Scientist: The target is a VWA domain-containing protein from an unclassified Chloroflexota organism, possibly just one domain of it.

Target sequence: MGHPSLGLPPADRTAGHPRAAARLRAERHRLAPLALEASVRLAPAFAARYSEVDMRRFLRDLDRHIEQLARALETDEDGFVTNYGEWLVPVYRRRGVPMRDFIVLLGGLRDAVLTVLPSEDVTVTRRLIERWAGRLKHHGRLPGDHQGNRIVRFFWKGAGFADDSVV

Starting nanobody: EVQLVESGGGLVQAGGSLRLSCAASGFISSFSIMYWYRQAPGKEREWVAAITNGGETYYADSVKGRFTISRDNSKNTVYLQMNSLKPEDTAVYYCNVLNIVSIDGLYKYWGQGTQVTVSS

Folding the sequences together gives this model.
């Protein structure tokens, strides 16, 4: 059998991390509670600001975020998680959740997820989550009304970003 | 389902100490976090301290170095040792549990509170 890569275009270039994605999905029923607990450890006053109903919503949100993180890892497409995060900014703001609290949730997600990943996947996953949090810090620095970027929000709604496929 | 009962409040002079207890009955999961909050007259309830099931402790800046939270898991009891008390610490102190059982089971429980009064 010849070496198909020698004279041919490379095969499909999806160089993602499918084992990391599969591990996150296998552990998701435990990861969302663990991520919320880790969020509260990072910022104990966080839980003081939210009702039982709000905290239940965060738990379900983290479950959805884990699936989006798994999709990003599986495909190695840089834009999915950060664009999903940008789409969420006005959603969280309308719920009365400031970006500093969304960043706390991402910190808890990072800490929980890194407990289940093999060492070779840790660096890429940490970077991905921290890029997501970094974009939110920009939104959190805006004075006064933190309504989010209307131009970015318009582009992603019109571009069919994965919000329709996550249902 | 979970009931919380605070005790140990009272009147103390500034500089003095009190130890609060919060006894919990009912199921408390491994993901639970137990809190102390306080509410002074005319003010909003504020967080004071937290302890995880694993014993990690956290404090509001206003009480760091003066208050110590601890727990006895065998008795489902949380304690707040309050030293170097100030008149500003005067409040009703509440115990609270955030209990996370599963993806569908998250609950917050409150006690009825215990009064702490610090005279100048």
């Amino acid at each position: 059998m010849g070496h198909p890569s020698l004279g041919l275009p490379p095969a499909d270039r999806t160089a993602g991390h499918p084992r990391a994605a599969a591990r996150l999905r296998a552990e998701r029923h435990r990861l969302a509670p663990l991520a919320l607990e880790a969020s509260v450890r990072l910022a104990p006053a966080f839980a003081a600001r939210y009702s039982e109903v709000d905290m239940r919503r965060f738990l379900r949100d983290l479950d959805r975020h884990i699936e989006q993180l798994a999709r990003a890892l599986e495909t190695d497409e840089d834009g999915f998680v950060t664009n999903y995060g940008e789409w969420l900014v006005p959603v969280y703001r309308r719920r009365g959740v400031p970006m500093r609290d969304f960043i706390v949730l991402l910190g808890g997600l990072r800490d929980a997820v890194l407990t289940v990943l093999p060492s070779e996947d840790v660096t890429v996953t940490r970077r991905l989550i921290e890029r997501w949090a970094g974009r939110l810090k920009h939104h959190g620095r805006l004075p006064g009304d933190h309504q989010g970027n209307r131009i970015v929000r318009f582009f992603w709604k019109g571009a069919g970003f994965a919000d329709d496929s996550v249902v | 389902e979970v009931q919380l009962v605070e005790s140990g409040g009272g009147l103390v002079q500034a500089g003095g100490s009190l130890r609060l207890s919060c006894a919990a009955s009912g199921f408390i999961s491994s993901f639970s976090i137990m809190y102390w909050y306080r509410q002074a007259p005319g003010k909003e309830r504020e967080w004071v301290a937290a302890i995880t099931n694993g014993g990690e402790t956290y404090y509001a800046d206003s009480v760091k170095g003066r208050f110590t939270i601890s727990r006895d898991n065998s008795k489902n009891t949380v304690y707040l040792q309050m030293n170097s008390l100030k008149p500003e610490d005067t409040a009703v102190y509440y115990c609270n549990v955030l209990n996370i059982v599963s993806i569908d089971g998250l609950y917050k429980y409150w006690g009825q509170g215990t009064q702490v009064t610090v005279s100048s």

Colleague: Every structure and binding outcome here is a computed prediction, and none comes from an assay.

Scientist: Numbering the nanobody sequentially, what does Tyr58Leu/Ser102Gln do? Tyr58 in CDR2 rests against target Arg41 and Pro44, while Ser102 in CDR3 grazes target Pro33 and Leu59.

Colleague: Predicted binding is reduced. Leu58 keeps Pro44 but loses Arg41, Gln102 stays peripheral, and nanobody Lys108 loses its backbone hydrogen bond to target Glu52. Leucine's shorter reach may matter, but either replacement could be responsible.

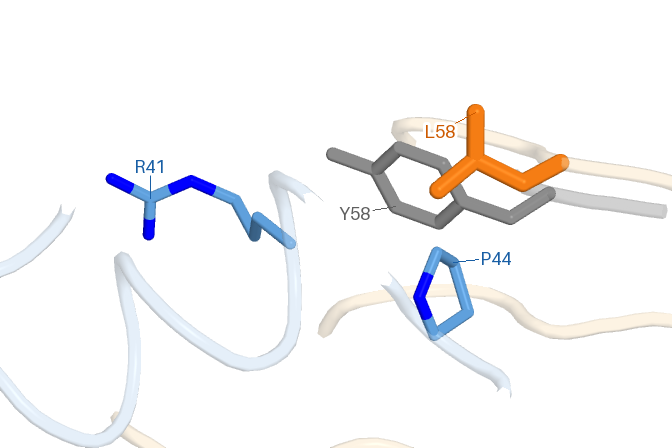
Tyr58Leu beside target Arg41 and Pro44, with the old side chain gray, the new one orange and target residues blue. Here and below, any dashes link polar atoms that lie close in one sampled model; only those that persist from model to model count as bonds in the text.

Scientist: What about Ile100Trp? This CDR3 isoleucine lies against target Pro33 and Leu36.

Colleague: It is far inferior to the parent sequence by the score. The complex cannot be placed reliably, so the new contacts are unknown. The indole may be too bulky to fit against that helix.

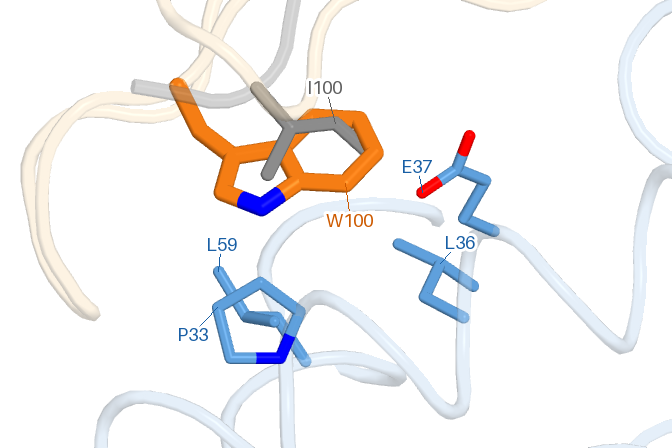
Ile100Trp with target Pro33, Leu36, Glu37 and Leu59.

Scientist: And Leu98Val/Leu106Arg in CDR3? Both leucines touch target Met55. Leu106 also meets target Leu59 and Arg56, making a backbone hydrogen bond to the latter.

Colleague: The pair is predicted to be very harmful, and the binding arrangement is uncertain. Valine shortens one hydrophobic side chain, while arginine could bring positive charge near Arg56. Either might disrupt this patch.

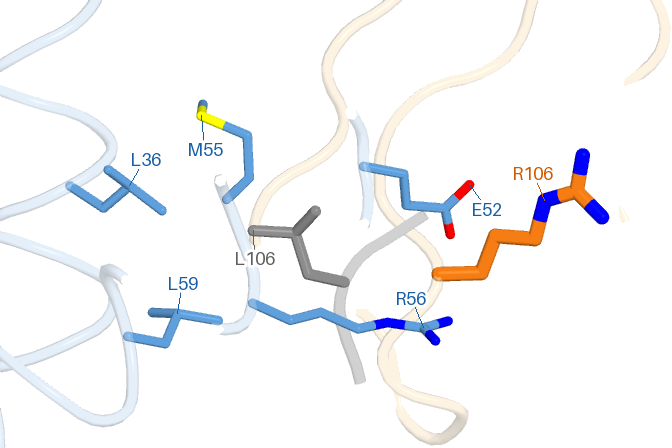
Leu106Arg with target Leu36, Glu52, Met55, Arg56 and Leu59.

Scientist: How does Ile33Phe fare? In CDR1, Ile33 contacts target Val40.

Colleague: Predicted binding is greatly improved, and this variant becomes the parent sequence. Phe33 spans target Glu37, Val40 and Arg41, although nanobody Thr52 and Tyr58 lose touch with Arg41. The ring probably covers more of the helix, including the nonpolar stems of its charged side chains.

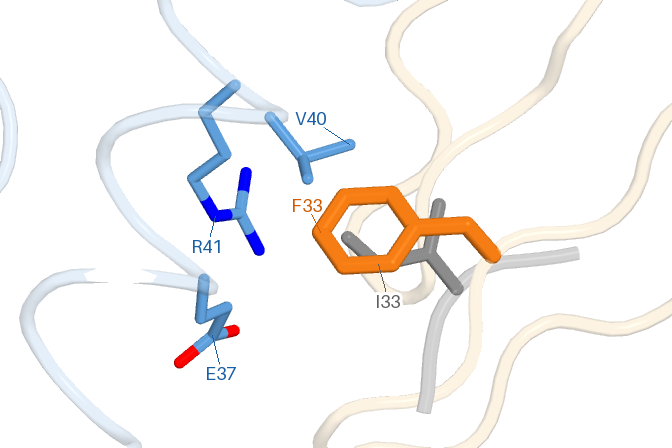
Ile33Phe with target Glu37, Val40 and Arg41.

Scientist: What happens with Ser30Asn/Tyr35Trp in CDR1? Ser30 brushes target Glu37, and Tyr35 hydrogen-bonds to the backbone of target Pro44.

Colleague: Predicted binding is essentially unchanged, so the parent sequence stays. Asn30 makes no lasting contact, while Trp35 trades the hydrogen bond for packing against target Val40 and Ala47. Those changes may offset each other.

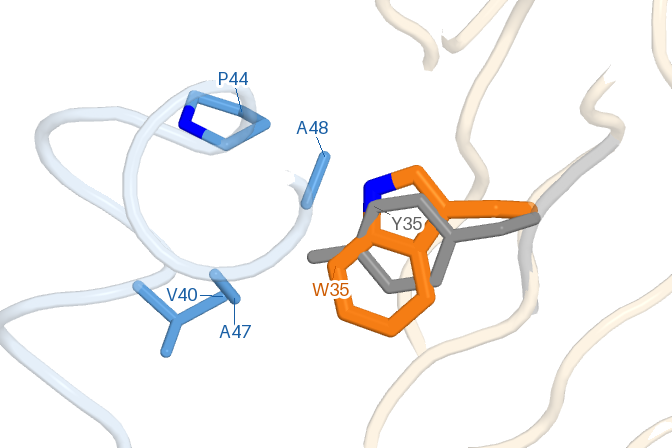
Tyr35Trp with target Val40, Pro44, Ala47 and Ala48.

Scientist: What about Leu98Phe, where the leucine sits against target Met55?

Colleague: By the score, it is far inferior. Phe98 keeps Met55 and adds target Ala47, so the contacts alone don't explain the loss. Perhaps the rigid ring fits this space poorly.

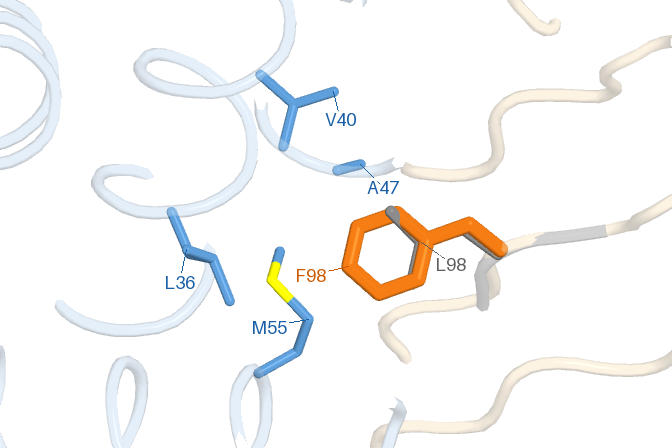
Leu98Phe with target Leu36, Val40, Ala47 and Met55, the old binder overlaid on the new pose.

Scientist: And Ser30Met/Leu98Ile? Again, Ser30 skims target Glu37 and Leu98 meets target Met55.

Colleague: Predicted binding is sharply reduced. Met30 finds no stable partner, Ile98 only grazes target Ala47 and Met55, and nanobody Glu56 loses its salt bridge to target Arg41. Position 98 may need leucine's particular shape, though this pair doesn't isolate that effect.

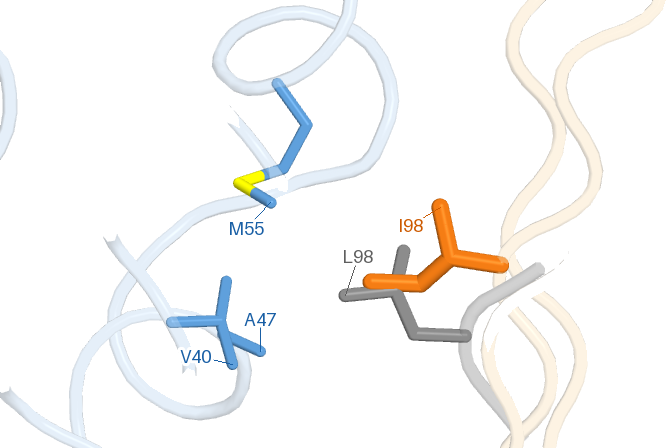
Leu98Ile with target Val40, Ala47 and Met55.

Scientist: What does Ser102Val do? The serine has only a faint contact with target Pro33 and Leu59.

Colleague: It is predicted to be very harmful. Val102 reaches target Arg30, but neighboring nanobody Ile103 loses target His29 and Asp63. Branching close to the backbone may reshape the loop, so even a peripheral residue can matter.

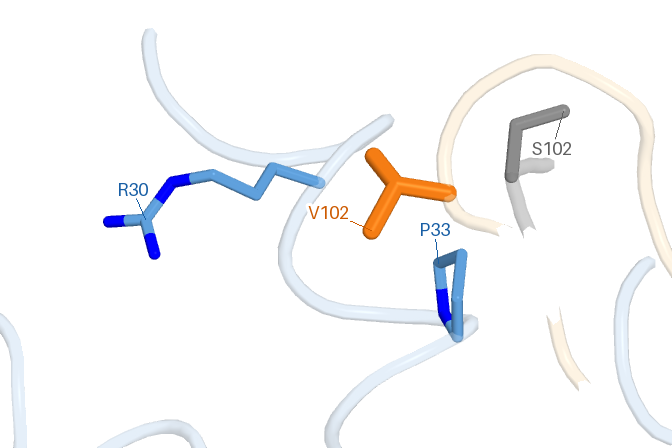
Ser102Val with target Arg30 and Pro33.

Scientist: How about Ile100Phe? In this parent sequence, Ile100 touches target Pro33, Leu36 and Glu37.

Colleague: The variant is far inferior by the score, with no dependable placement on the target. Together with the tryptophan result, this suggests that the site accommodates aromatic rings poorly.

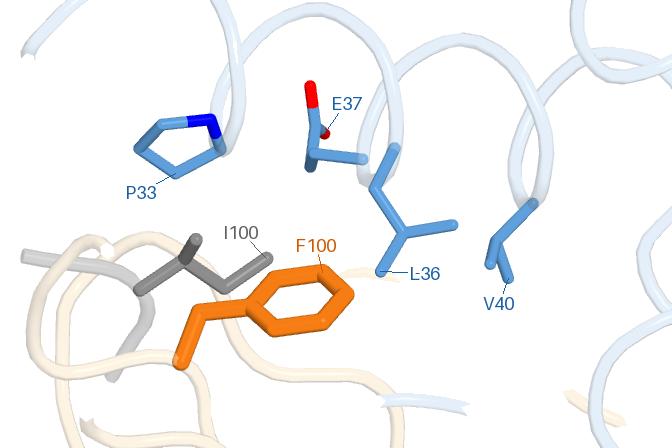
Ile100Phe with target Pro33, Leu36, Glu37 and Val40.

Scientist: What of Tyr58Arg/Tyr107Phe? Tyr58 now contacts only target Pro44, and Tyr107 in CDR3 lightly touches target Glu52 and Arg56.

Colleague: The pair is predicted to be harmless but offers no clear gain, so it isn't kept. Arg58 still meets Pro44, probably through its long aliphatic stem, and Phe107 remains marginal.

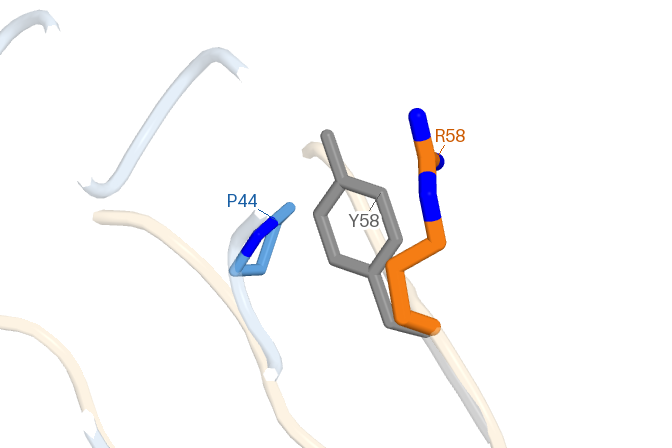
Tyr58Arg with target Pro44, the old binder overlaid on the new pose.

Scientist: And Met34Arg/Tyr58Phe? Met34 in CDR1 has no consistent target contact, while Tyr58 leans on target Pro44.

Colleague: This variant is superior by the score and becomes the parent sequence. Phe58 touches both Arg41 and Pro44, while Arg34 has no regular target partner. Nanobody Tyr35 also gains packing against Pro44, and Leu98 against target Val40. Removing the hydroxyl may let the ring settle better, but an indirect effect of Arg34 is also possible.

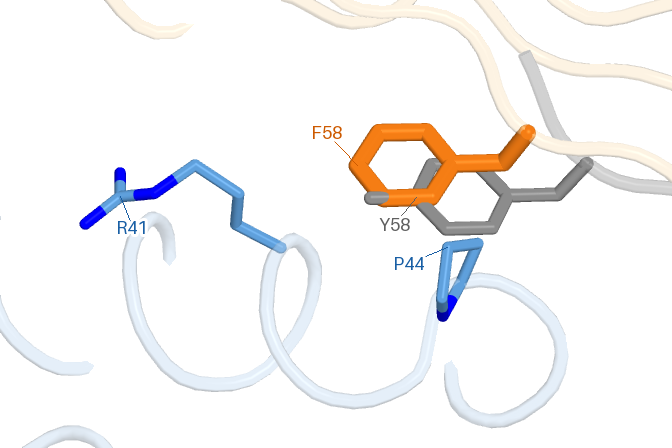
Tyr58Phe with target Arg41 and Pro44.

Scientist: What happens with Tyr35Phe/Lys108Phe? Tyr35 touches target Pro44 and Ala47 and hydrogen-bonds to the Pro44 backbone. Lys108 in CDR3 hydrogen-bonds to the backbones of target Ala47 and Tyr50, and lies along Glu52, bonding to it through its own backbone.

Colleague: Predicted binding is reduced. Phe35 retains only Ala47. Phe108 meets target Ser51, Glu52 and Met55 and keeps the Glu52 bond, but nanobody Leu98 loses Val40 and Met55. Neither ring can donate the lost side-chain hydrogen bonds, which may explain the decline.

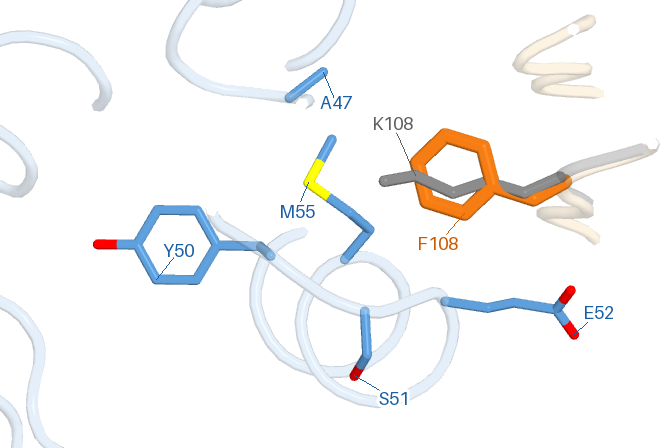
Lys108Phe with target Ala47, Tyr50, Ser51, Glu52 and Met55.

Scientist: How does Phe31Leu fare? This CDR1 ring covers target Pro33, Leu34 and Glu37.

Colleague: It is predicted to be helpful and is carried into the parent sequence. Leu31 keeps the same partners, and nanobody Ile103 regains target His29, a contact lost with Met34Arg/Tyr58Phe. The smaller side chain may let the loops seat more comfortably.

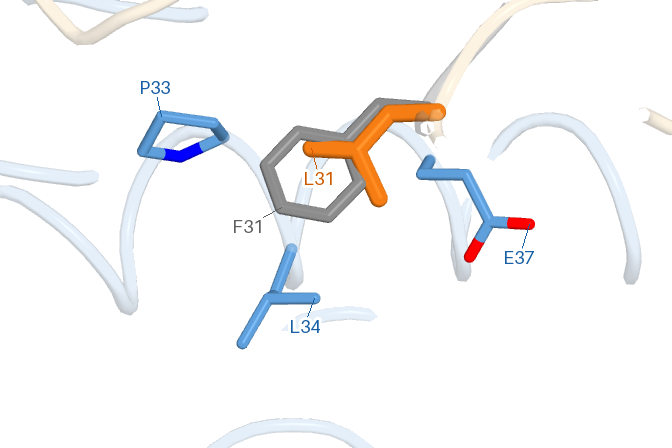
Phe31Leu with target Pro33, Leu34 and Glu37, the old binder overlaid on the new pose.

Scientist: And Phe58Ile/Leu98Ile? Phe58 lies against target Arg41 and Pro44, and Leu98 against target Val40 and Met55.

Colleague: Predicted binding is greatly reduced. Ile58 loses Arg41, and Ile98 only brushes target Ala47. The effects can't be separated, but every variant that replaces Leu98 fares much worse, which points toward that position.

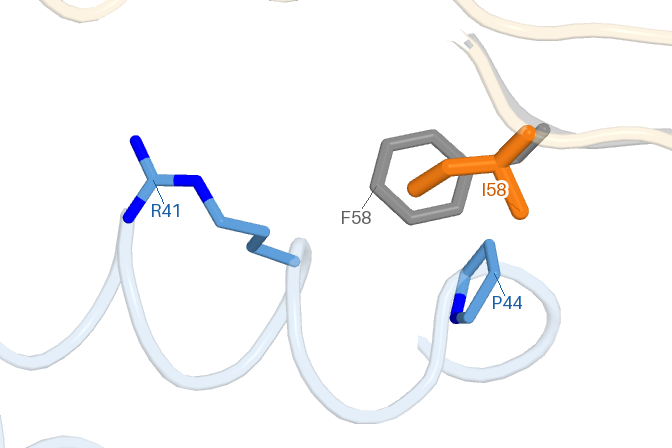
Phe58Ile with target Arg41 and Pro44.

Scientist: What about Ile103Val/Tyr107His in CDR3? Ile103 touches target His29, Leu59 and Asp63, while Tyr107 skims target Glu52 and Arg56.

Colleague: Predicted binding is about unchanged, and the parent sequence stays. Val103 loses Leu59 but keeps the other partners, and His107 remains at the edge. Both positions seem to allow some variation.

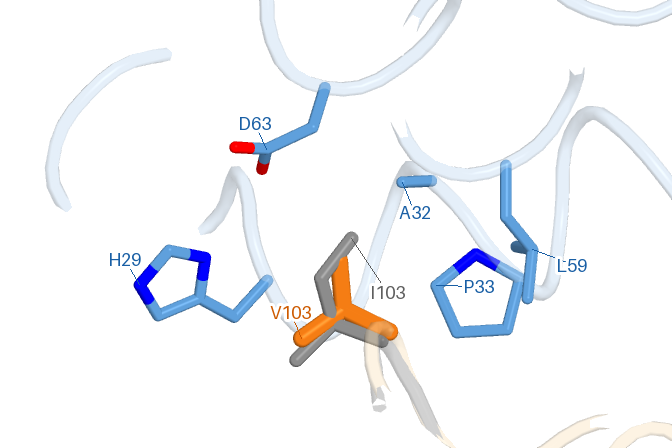
Ile103Val with target His29, Ala32, Pro33, Leu59 and Asp63.

Scientist: Which design is best overall?

Colleague: The one carrying Phe31Leu/Ile33Phe/Met34Arg/Tyr58Phe. It is far superior to the start by the score, and its interface is predicted with confidence.

Final nanobody: EVQLVESGGGLVQAGGSLRLSCAASGFISSLSFRYWYRQAPGKEREWVAAITNGGETFYADSVKGRFTISRDNSKNTVYLQMNSLKPEDTAVYYCNVLNIVSIDGLYKYWGQGTQVTVSS

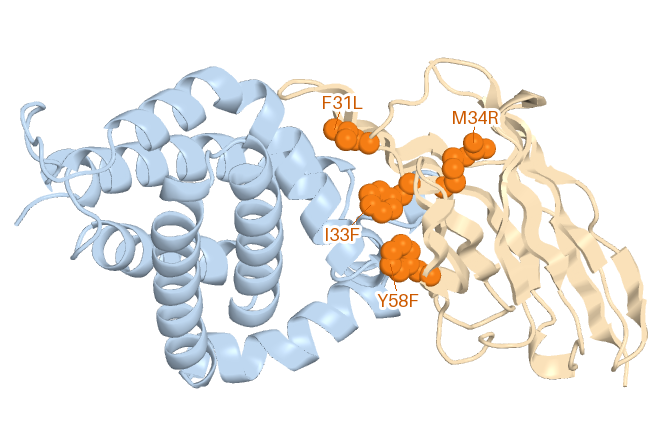
The final complex, with the target pale blue, the binder pale orange and side chains that differ from the start as orange spheres.

Scientist: What does this target want from a binder?

Colleague: The predictions favor closely fitted hydrophobic side chains along its helices. Nanobody Phe33, the largest gain, covers target Glu37, Val40 and Arg41, while Leu31 suits Pro33 and Leu34. Phe58 and framework Trp47 meet target Pro44. In CDR3, aliphatic Leu98, Ile100 and Leu106 cover the patch formed by target Leu36, Val40, Met55 and Leu59.

Polar contacts complete the modelled interface. Nanobody Tyr35 and Lys108 donate hydrogen bonds to the target backbone, and Glu56, Arg45 and Lys108 form salt bridges with target Arg41, Asp164 and Asp163, respectively.

The predictions argue against aromatic rings at nanobody positions 98 and 100, and against valine at 102. From paired replacements, they also suggest avoiding beta-branched residues at 98, arginine at 106, and removing the hydrogen-bond donors at 35 and 108 together.